Q: How does a nanobody grip a site where greasy aromatic side chains on a helix sit among charged groups and polar loops? The target is the UPF0235 protein RPR_04990 from Rickettsia peacockii.

Target sequence: MDKFYNYNSSSHQALLSFKVKPNSKQNLISNFVIINNIPYLKLSIKAIPEQGKANEEIINYLAKEWKLSRSNIEIIKGHTHSLKTILIKNINEDYLNWIINSYIK

Starting nanobody: EVQLVESGGGLVQPGRSLTLSCAASGFTSDPLATGWYRQAPGKQRELVAAIVDGGTFYIDSVRGRFTISRDNAKNSIYLQMNSLRPEDTALYYCARFEGGGFDSGQLFYWGQGTQVTVSS

The two are predicted to dock like this:
């Protein structure tokens, strides 16, 4: 049983915590890091951290990488911070579990 | 009609190997994700191994002993199971996602399973 995300089965939505490094050489999801007992998925993003450019690229990258609709991905906390909370709507829980476990070493 | 058909199960002694196969038919595209579950009598189904765009995943109890692979040309996946233990005894199911959304009808498929029994 992994506690790497929160999933609401009534609404079919998930909350995920990310630690984002903008202005990187590549867009890449790597692995989890624990900060204050919360697992954050590390995410490198090429975009610079200004005028929402990094946030838009995060949404585009996750949509492409996880084959989800962009309209179902929303940053709900940490718009201007490296530690972000991202809401994913309309997602099957087993599919999310498979994705998340692929990043656990 | 879409179908997943598992094969390759059987009765083997501890320490032996088996290769499970899963043939997919009726699907028009490659899977979004595909993998193997197992279910022992009286237990919940557990994910064993999967191939996802983010990589390959194994549960701890099989890592280093089991290897999942995919042959897209044959529309098939395989589970090579080495160093089998009695605790690996289960009905093994092939599973497949065609899409990740909740609201898109039936997007998650599995077959009828193939029995693996590891016993002296």
């Amino acid at each position: 049983m992994d506690k790497f995300y929160n999933y609401n089965s009534s609404s079919h939505q998930a909350l995920l915590s990310f630690k984002v490094k903008p202005n990187s050489k590549q867009n890449l999801i790597s692995n989890f890091v624990i900060i204050n007992n919360i697992p954050y998925l590390k995410l490198s993003i090429k975009a610079i951290p200004e005028q929402g450019k990094a946030n838009e690229e995060i949404i585009n990258y996750l949509a492409k990488e996880w084959k989800l609709s962009r309209s179902n991905i929303e940053i709900i906390k940490g718009h201007t911070h490296s530690l972000k909370t991202i809401l994913i709507k309309n997602i099957n829980e087993d599919y999310l579990n498979w994705i998340i476990n692929s990043y656990i070493k | 009609e879409v179908q997943l058909v598992e094969s390759g199960g059987g009765l083997v002694q501890p320490g032996r190997s088996l290769t499970l196969s899963c043939a997919a038919s009726g699907f028009t595209s490659d899977p979004l994700a595909t993998g193997w579950y197992r279910q022992a009598p009286g237990k919940q189904r557990e994910l064993v191994a999967a191939i996802v765009d983010g990589g390959t995943f194994y549960i701890d109890s099989v890592r280093g002993r089991f290897t999942i692979s995919r042959d897209n040309a044959k529309n098939s996946i395989y589970l090579q199971m080495n160093s089998l233990r009695p605790e690996d005894t289960a009905l093994y199911y092939c599973a497949r996602f065609e899409g990740g959304g909740f609201d898109s009808g039936q997007l998650f498929y599995w077959g009828q399973g193939t029995q693996v029994t590891v016993s002296s």

A: It has to cover the nonpolar surface while leaving polar groups with partners or water. At the start, binder A33, Y37, L47, A50, V52, A95 and F97 surround target W98, while binder R45 and D53 form salt bridges with target D94 and K67. Numbering is sequential along each chain and follows no antibody scheme. All structures and outcomes here come from comparing computed models, and none is measured.

Q: Take that as the working design. What happens to affinity when T34D and G54S enter the binder?

A: Predicted affinity holds about steady, so neither edit is kept. Position 34 in CDR1 only grazes target W98, before and after. In CDR2, where glycine has no lasting contact, S54 hydrogen-bonds to target S102 and rests against Y103, yet the pair brings no net gain.

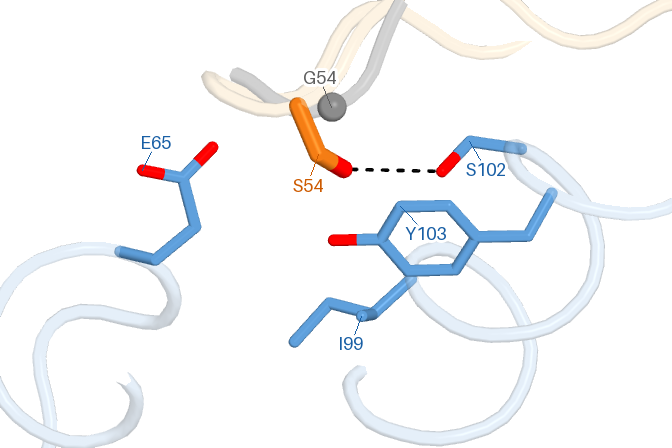
G54S near target E65, I99, S102 and Y103, with the old residue gray, the new one orange and the target's residues blue. Here and below, any dashes link polar atoms that lie close in one sampled model; the description keeps to bonds found in a majority of the models.

Q: Would you expect L32P to destabilise the complex?

A: Yes, it is predicted to be greatly destabilised. L32 in CDR1 lies against target K67 and Y95, and the mutant has no reliable placement. Proline probably gives up leucine's nonpolar reach and also constrains the loop.

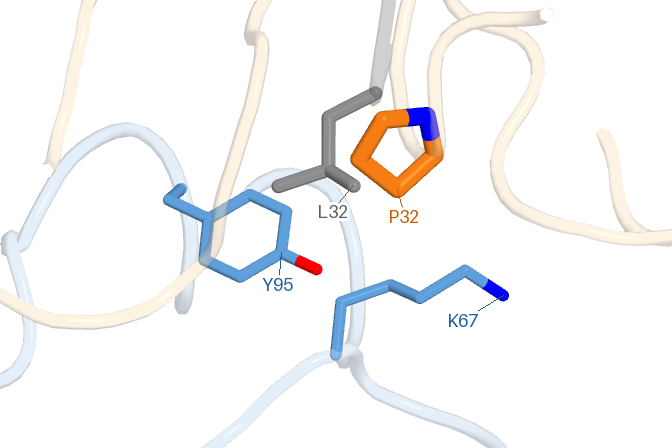
L32P beside target K67 and Y95.

Q: Up, down or flat: binding after G100F?

A: Down, in the prediction. G100 in CDR3 makes a backbone-to-backbone hydrogen bond with target N92. Such a close approach may suit glycine better than a bulky ring, though the mutant's pose is too uncertain to confirm it.

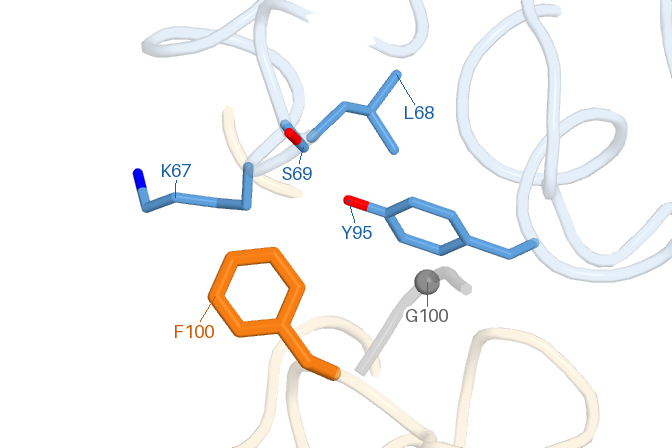
G100F overlaid on the earlier pose, with target K67, L68, S69 and Y95.

Q: What does F97N do to binding?

A: Decline, and the computed loss is large. F97 in CDR3 contacts target N92, D94, Y95 and W98. With asparagine, no dependable complex emerges, presumably because a small polar amide cannot replace that broad nonpolar face.

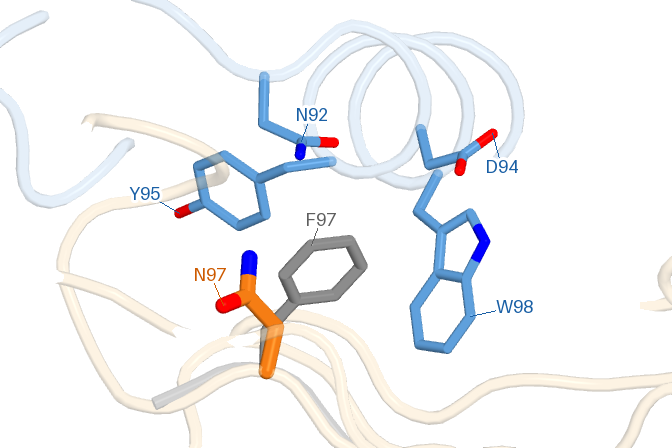
F97N overlaid on the earlier pose, with target N92, D94, Y95 and W98.

Q: What happens to affinity with T34Q?

A: Predicted affinity falls. Binder T34 only brushes target W98, and glutamine's position is unresolved, so the contacts do not explain the loss.

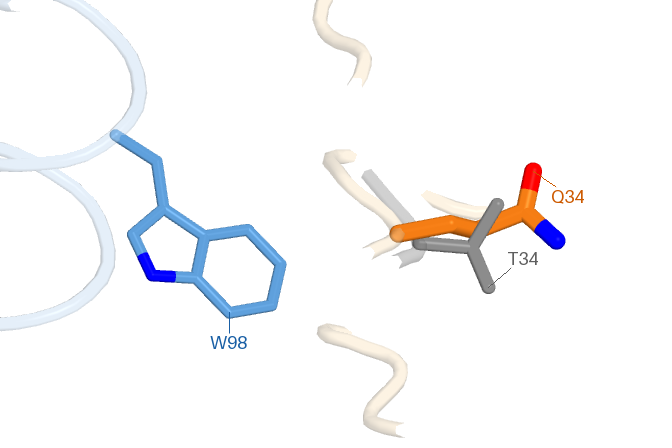
T34Q beside target W98.

Q: Would F97W destabilise the complex?

A: Yes, severely, according to the prediction. Phenylalanine's fit against target N92, D94, Y95 and W98 gives way to an uncertain pose. Being aromatic is apparently not enough, and the larger indole may not fit the space.

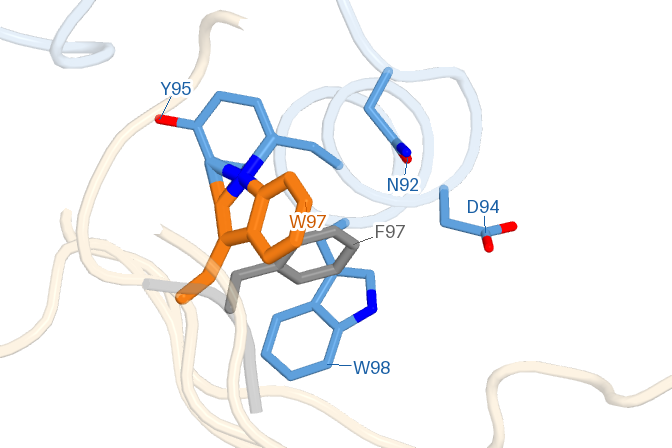
F97W among target N92, D94, Y95 and W98.

Q: Is binding up, down or flat after A33E with F102D?

A: Far down, as modelled. Binder A33 in CDR1 touches target W98, while binder F102 in CDR3 leans on target H12 and hydrogen-bonds through its backbone to N90. The mutant cannot be placed with confidence. Charge at either nonpolar contact could be costly, but the two effects cannot be separated.

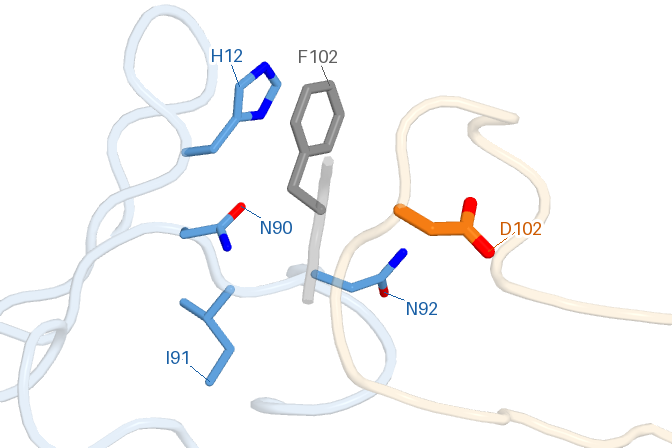
F102D overlaid on the earlier pose, with target H12, N90, I91 and N92.

Q: Which word describes binding after L32I with G55L?

A: Decline is the prediction. Binder L32 meets target K67 and Y95, whereas G55 in CDR2 has no regular partner. Isoleucine's branching might spoil that fit, or the new leucine might disturb CDR2. With two edits and no trustworthy pose, neither can be singled out.

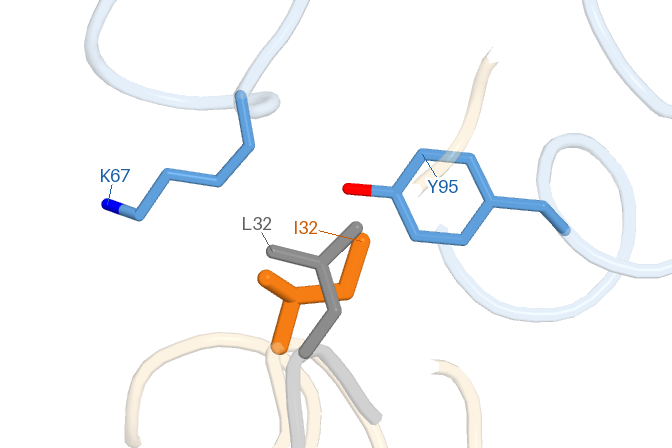
L32I beside target K67 and Y95.

Q: How does affinity respond to F97A?

A: Expected affinity falls steeply. A methyl group replaces the ring that spans target N92, D94, Y95 and W98, and no clear binding mode remains. Since smaller, polar and larger replacements all fare badly, the site seems to need phenylalanine's particular shape.

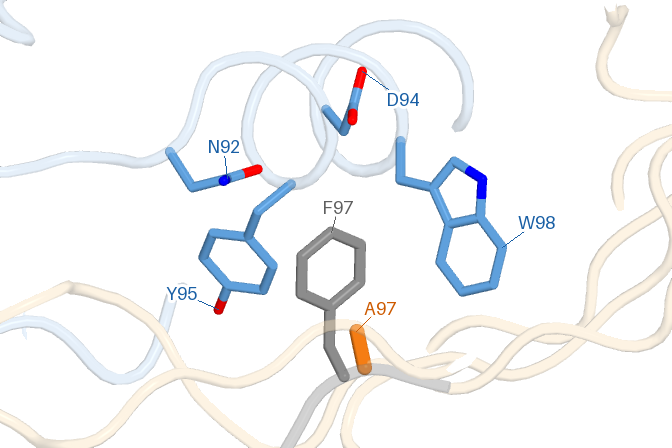
F97A among target N92, D94, Y95 and W98.

Q: Would you expect L32P with F102S to destabilise the complex?

A: Yes, the predicted destabilisation is large. The edits alter the binder's contacts with target K67 and Y95 and with target H12, and the pose becomes uncertain. L32P alone already does heavy damage, so this says little about F102S.

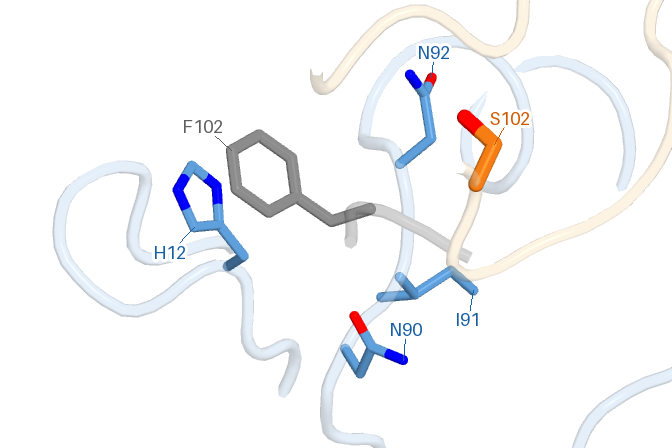
F102S overlaid on the earlier pose, with target H12, N90, I91 and N92.

Q: Up, down or flat after G55R?

A: Predicted binding goes up, and G55R joins the working design. Where glycine makes no stable contact, arginine forms a salt bridge with target E65 and both hydrogen-bonds to and lies against target S102 and Y103. Its length and positive charge seem to suit this polar edge.

The interface also shifts elsewhere. Binder Q106 picks up target N92 and Y95, binder G100 loses its bond to N92, and binder F102 leaves target H12. Binder D53 now sits near the like charge of target E65.

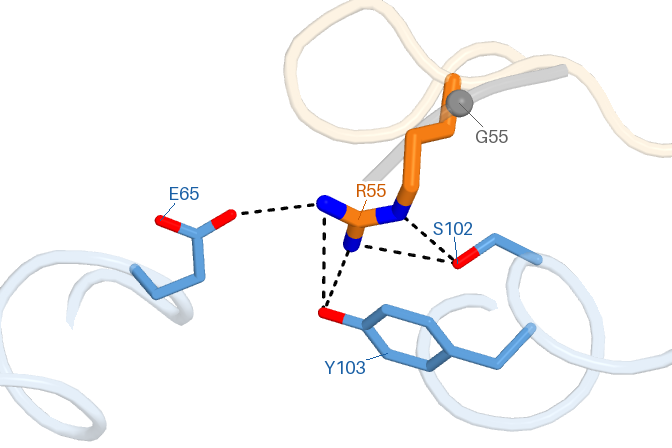
G55R with target E65, S102 and Y103.

Q: What is the consequence of S104L for binding?

A: None, or close to it, in the prediction. Serine and leucine alike only skim target N90 from this CDR3 position, so the added bulk probably finds little to cover. The working design keeps serine.

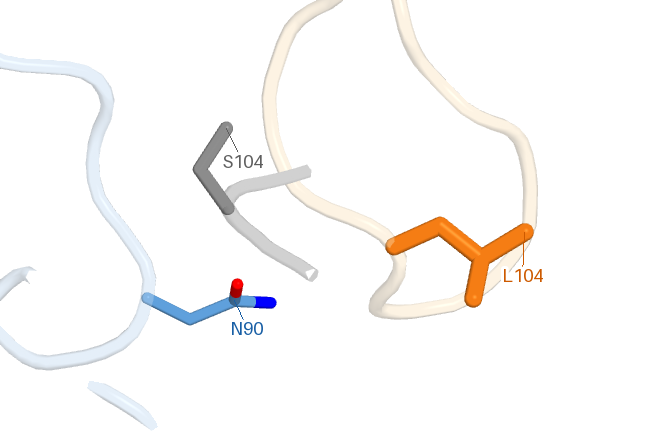
S104L near target N90, with the old binder overlaid on the new pose.

Q: What happens to affinity when A95E is introduced?

A: Computed affinity drops sharply. Binder A95, at the base of CDR3, sits against target W98, and the mutant finds no convincing pose. Glutamate probably forces both bulk and an unpaired charge into a snug nonpolar spot.

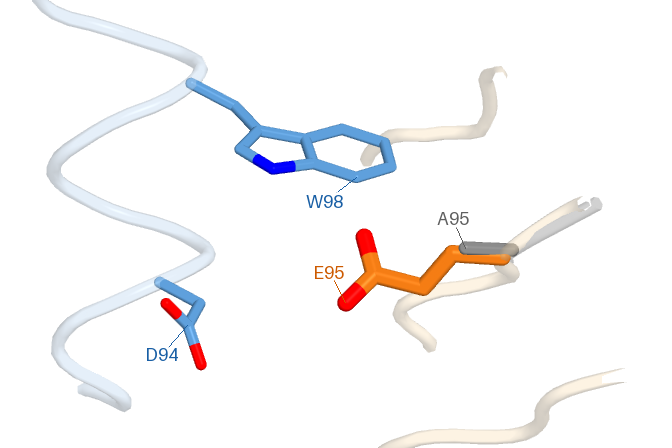
A95E overlaid on the earlier pose, with target D94 and W98.

Q: Would G105P destabilise the complex?

A: No, the complex is predicted to be stabilised, and the edit is kept. Glycine in CDR3 hardly reaches target N90, but proline nestles against H12, N90, I91 and N92. Its ring adds contact and may stiffen the loop, apparently outweighing a lost hydrogen bond from the backbone of binder D103 to target N90.

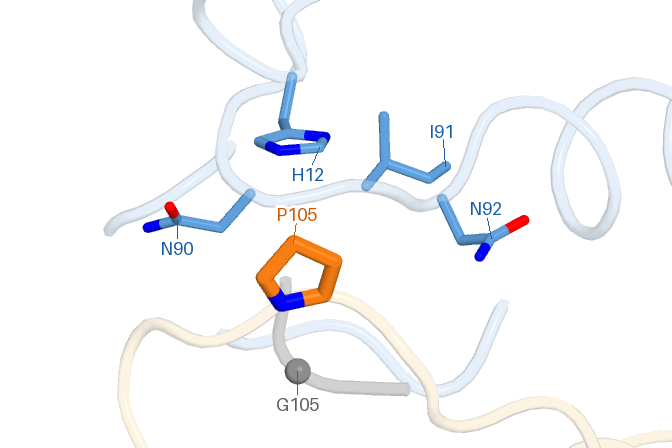
G105P with target H12, N90, I91 and N92.

Q: Up, down or flat: binding after D53I with S104Q?

A: Up, as modelled, and both edits enter the working design. D53 in CDR2 pairs with target K67 but lies near negatively charged E65. Isoleucine gives up the salt bridge, removes that likely repulsion and fits against target E65, W66 and K67. Even charged side chains offer nonpolar stems to rest on. Binder position 104 still only grazes target N90, so D53I is the likelier cause, though no mutant isolates it.

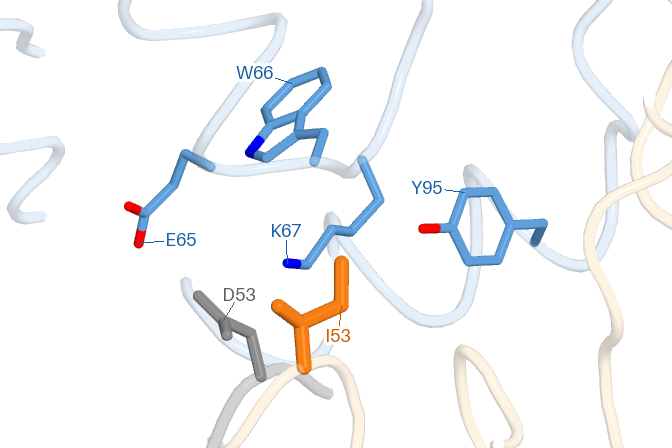
D53I with target E65, W66, K67 and Y95.

Q: A verdict on the effect of T34E on binding?

A: None to speak of is predicted, and threonine stays. Either residue makes only glancing contact with target W98. The contacts do not show why glutamate is tolerated here when glutamine sets the starting design back.

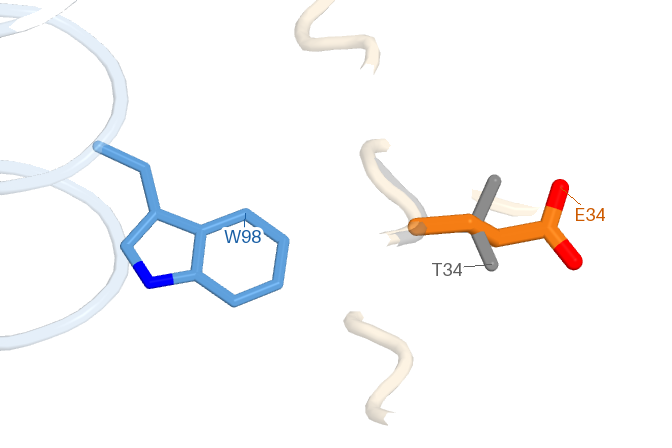
T34E beside target W98.

Q: What does I53Y do to affinity?

A: Predicted affinity falls. Tyrosine keeps the contact with target K67 but loses those with E65 and W66. A long, flat ring probably follows this surface less well than compact isoleucine.

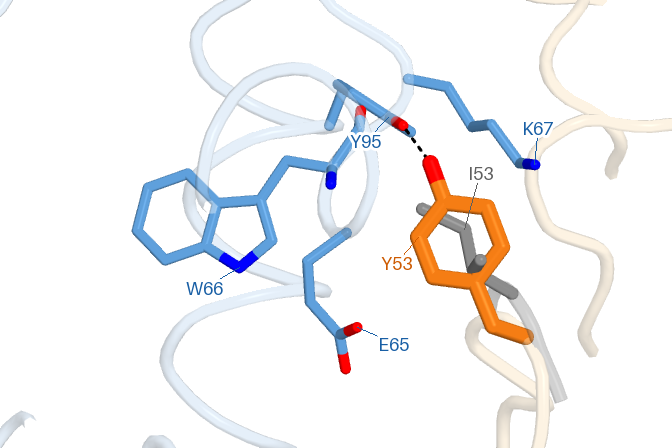
I53Y with target E65, W66, K67 and Y95.

Q: Would you expect F108L to destabilise the complex?

A: No, modelled stability stays about the same, and the edit is not kept. F108 in CDR3 lightly touches target N92 and W98, and leucine is just as marginal against D94, so this position seems to contribute little.

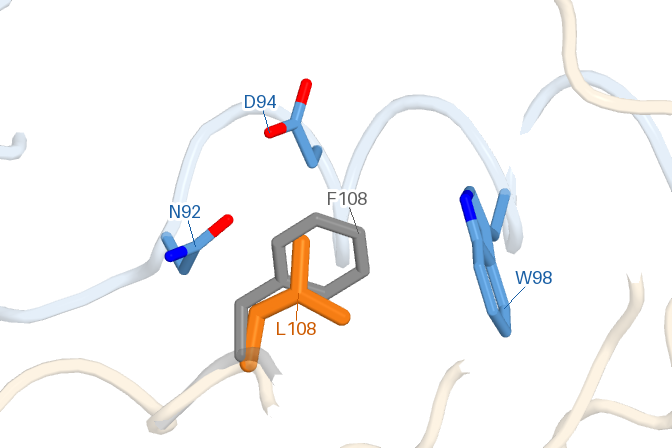
F108L near target N92, D94 and W98.

Q: Is binding up, down or flat after I53S with Q106P?

A: Far down, by prediction. Serine exchanges isoleucine's fit against target E65, W66 and K67 for a faint touch on E65. In CDR3, proline still meets target Y95 but loses glutamine's hydrogen bonds with N92, as it has neither a side-chain amide nor a backbone NH. Binder F97 also loses target N92, and binder P105 loses H12 and N92, although binder V52 gains target S102. Either edit, or both, could be responsible.

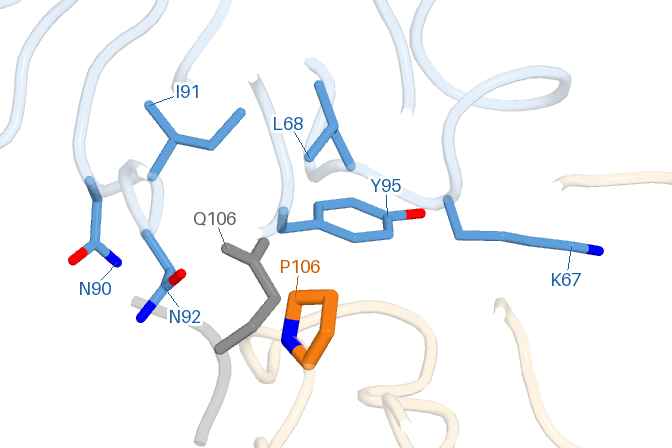
Q106P with target K67, L68, N90, I91, N92 and Y95.

Q: Which design ranks best overall?

A: The working design with D53I, G55R, S104Q and G105P. It is predicted to bind far better than the start, with a confidently modelled interface.

Its sequence: EVQLVESGGGLVQPGRSLTLSCAASGFTSDPLATGWYRQAPGKQRELVAAIVIGRTFYIDSVRGRFTISRDNAKNSIYLQMNSLRPEDTALYYCARFEGGGFDQPQLFYWGQGTQVTVSS

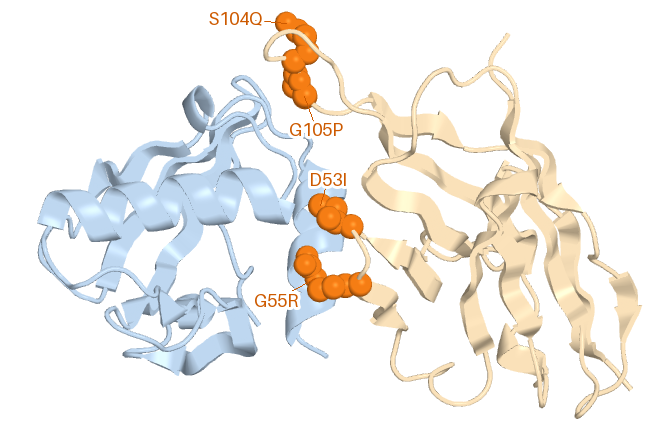
The final complex, with the target pale blue, the binder pale orange and the side chains that differ from the start as orange spheres.

Q: What does this target want from a binder?

A: The predictions favor a close, largely nonpolar enclosure for target W98, built from binder A33, Y37, L47, A50, V52, A95 and F97. Within it they prefer phenylalanine at 97 and small, uncharged alanine at 95, with leucine at binder 32 covering target K67 and Y95.

Around that core, they favor a compact hydrophobe at binder 53 against target E65, W66 and K67. Arginine at 55 serves target S102 and Y103, contacts that persist in the final model although its salt bridge does not. Proline at binder 105 and hydrogen-bonding glutamine at 106 hold the target loop around N92.

They disfavor charge against target W98 at binder 95, resizing the ring at 97, proline at 32, phenylalanine at 100 and tyrosine at 53, as well as the pairs A33E with F102D and I53S with Q106P. Single edits at the marginal binder positions 34, 104 and 108 bring no predicted gain.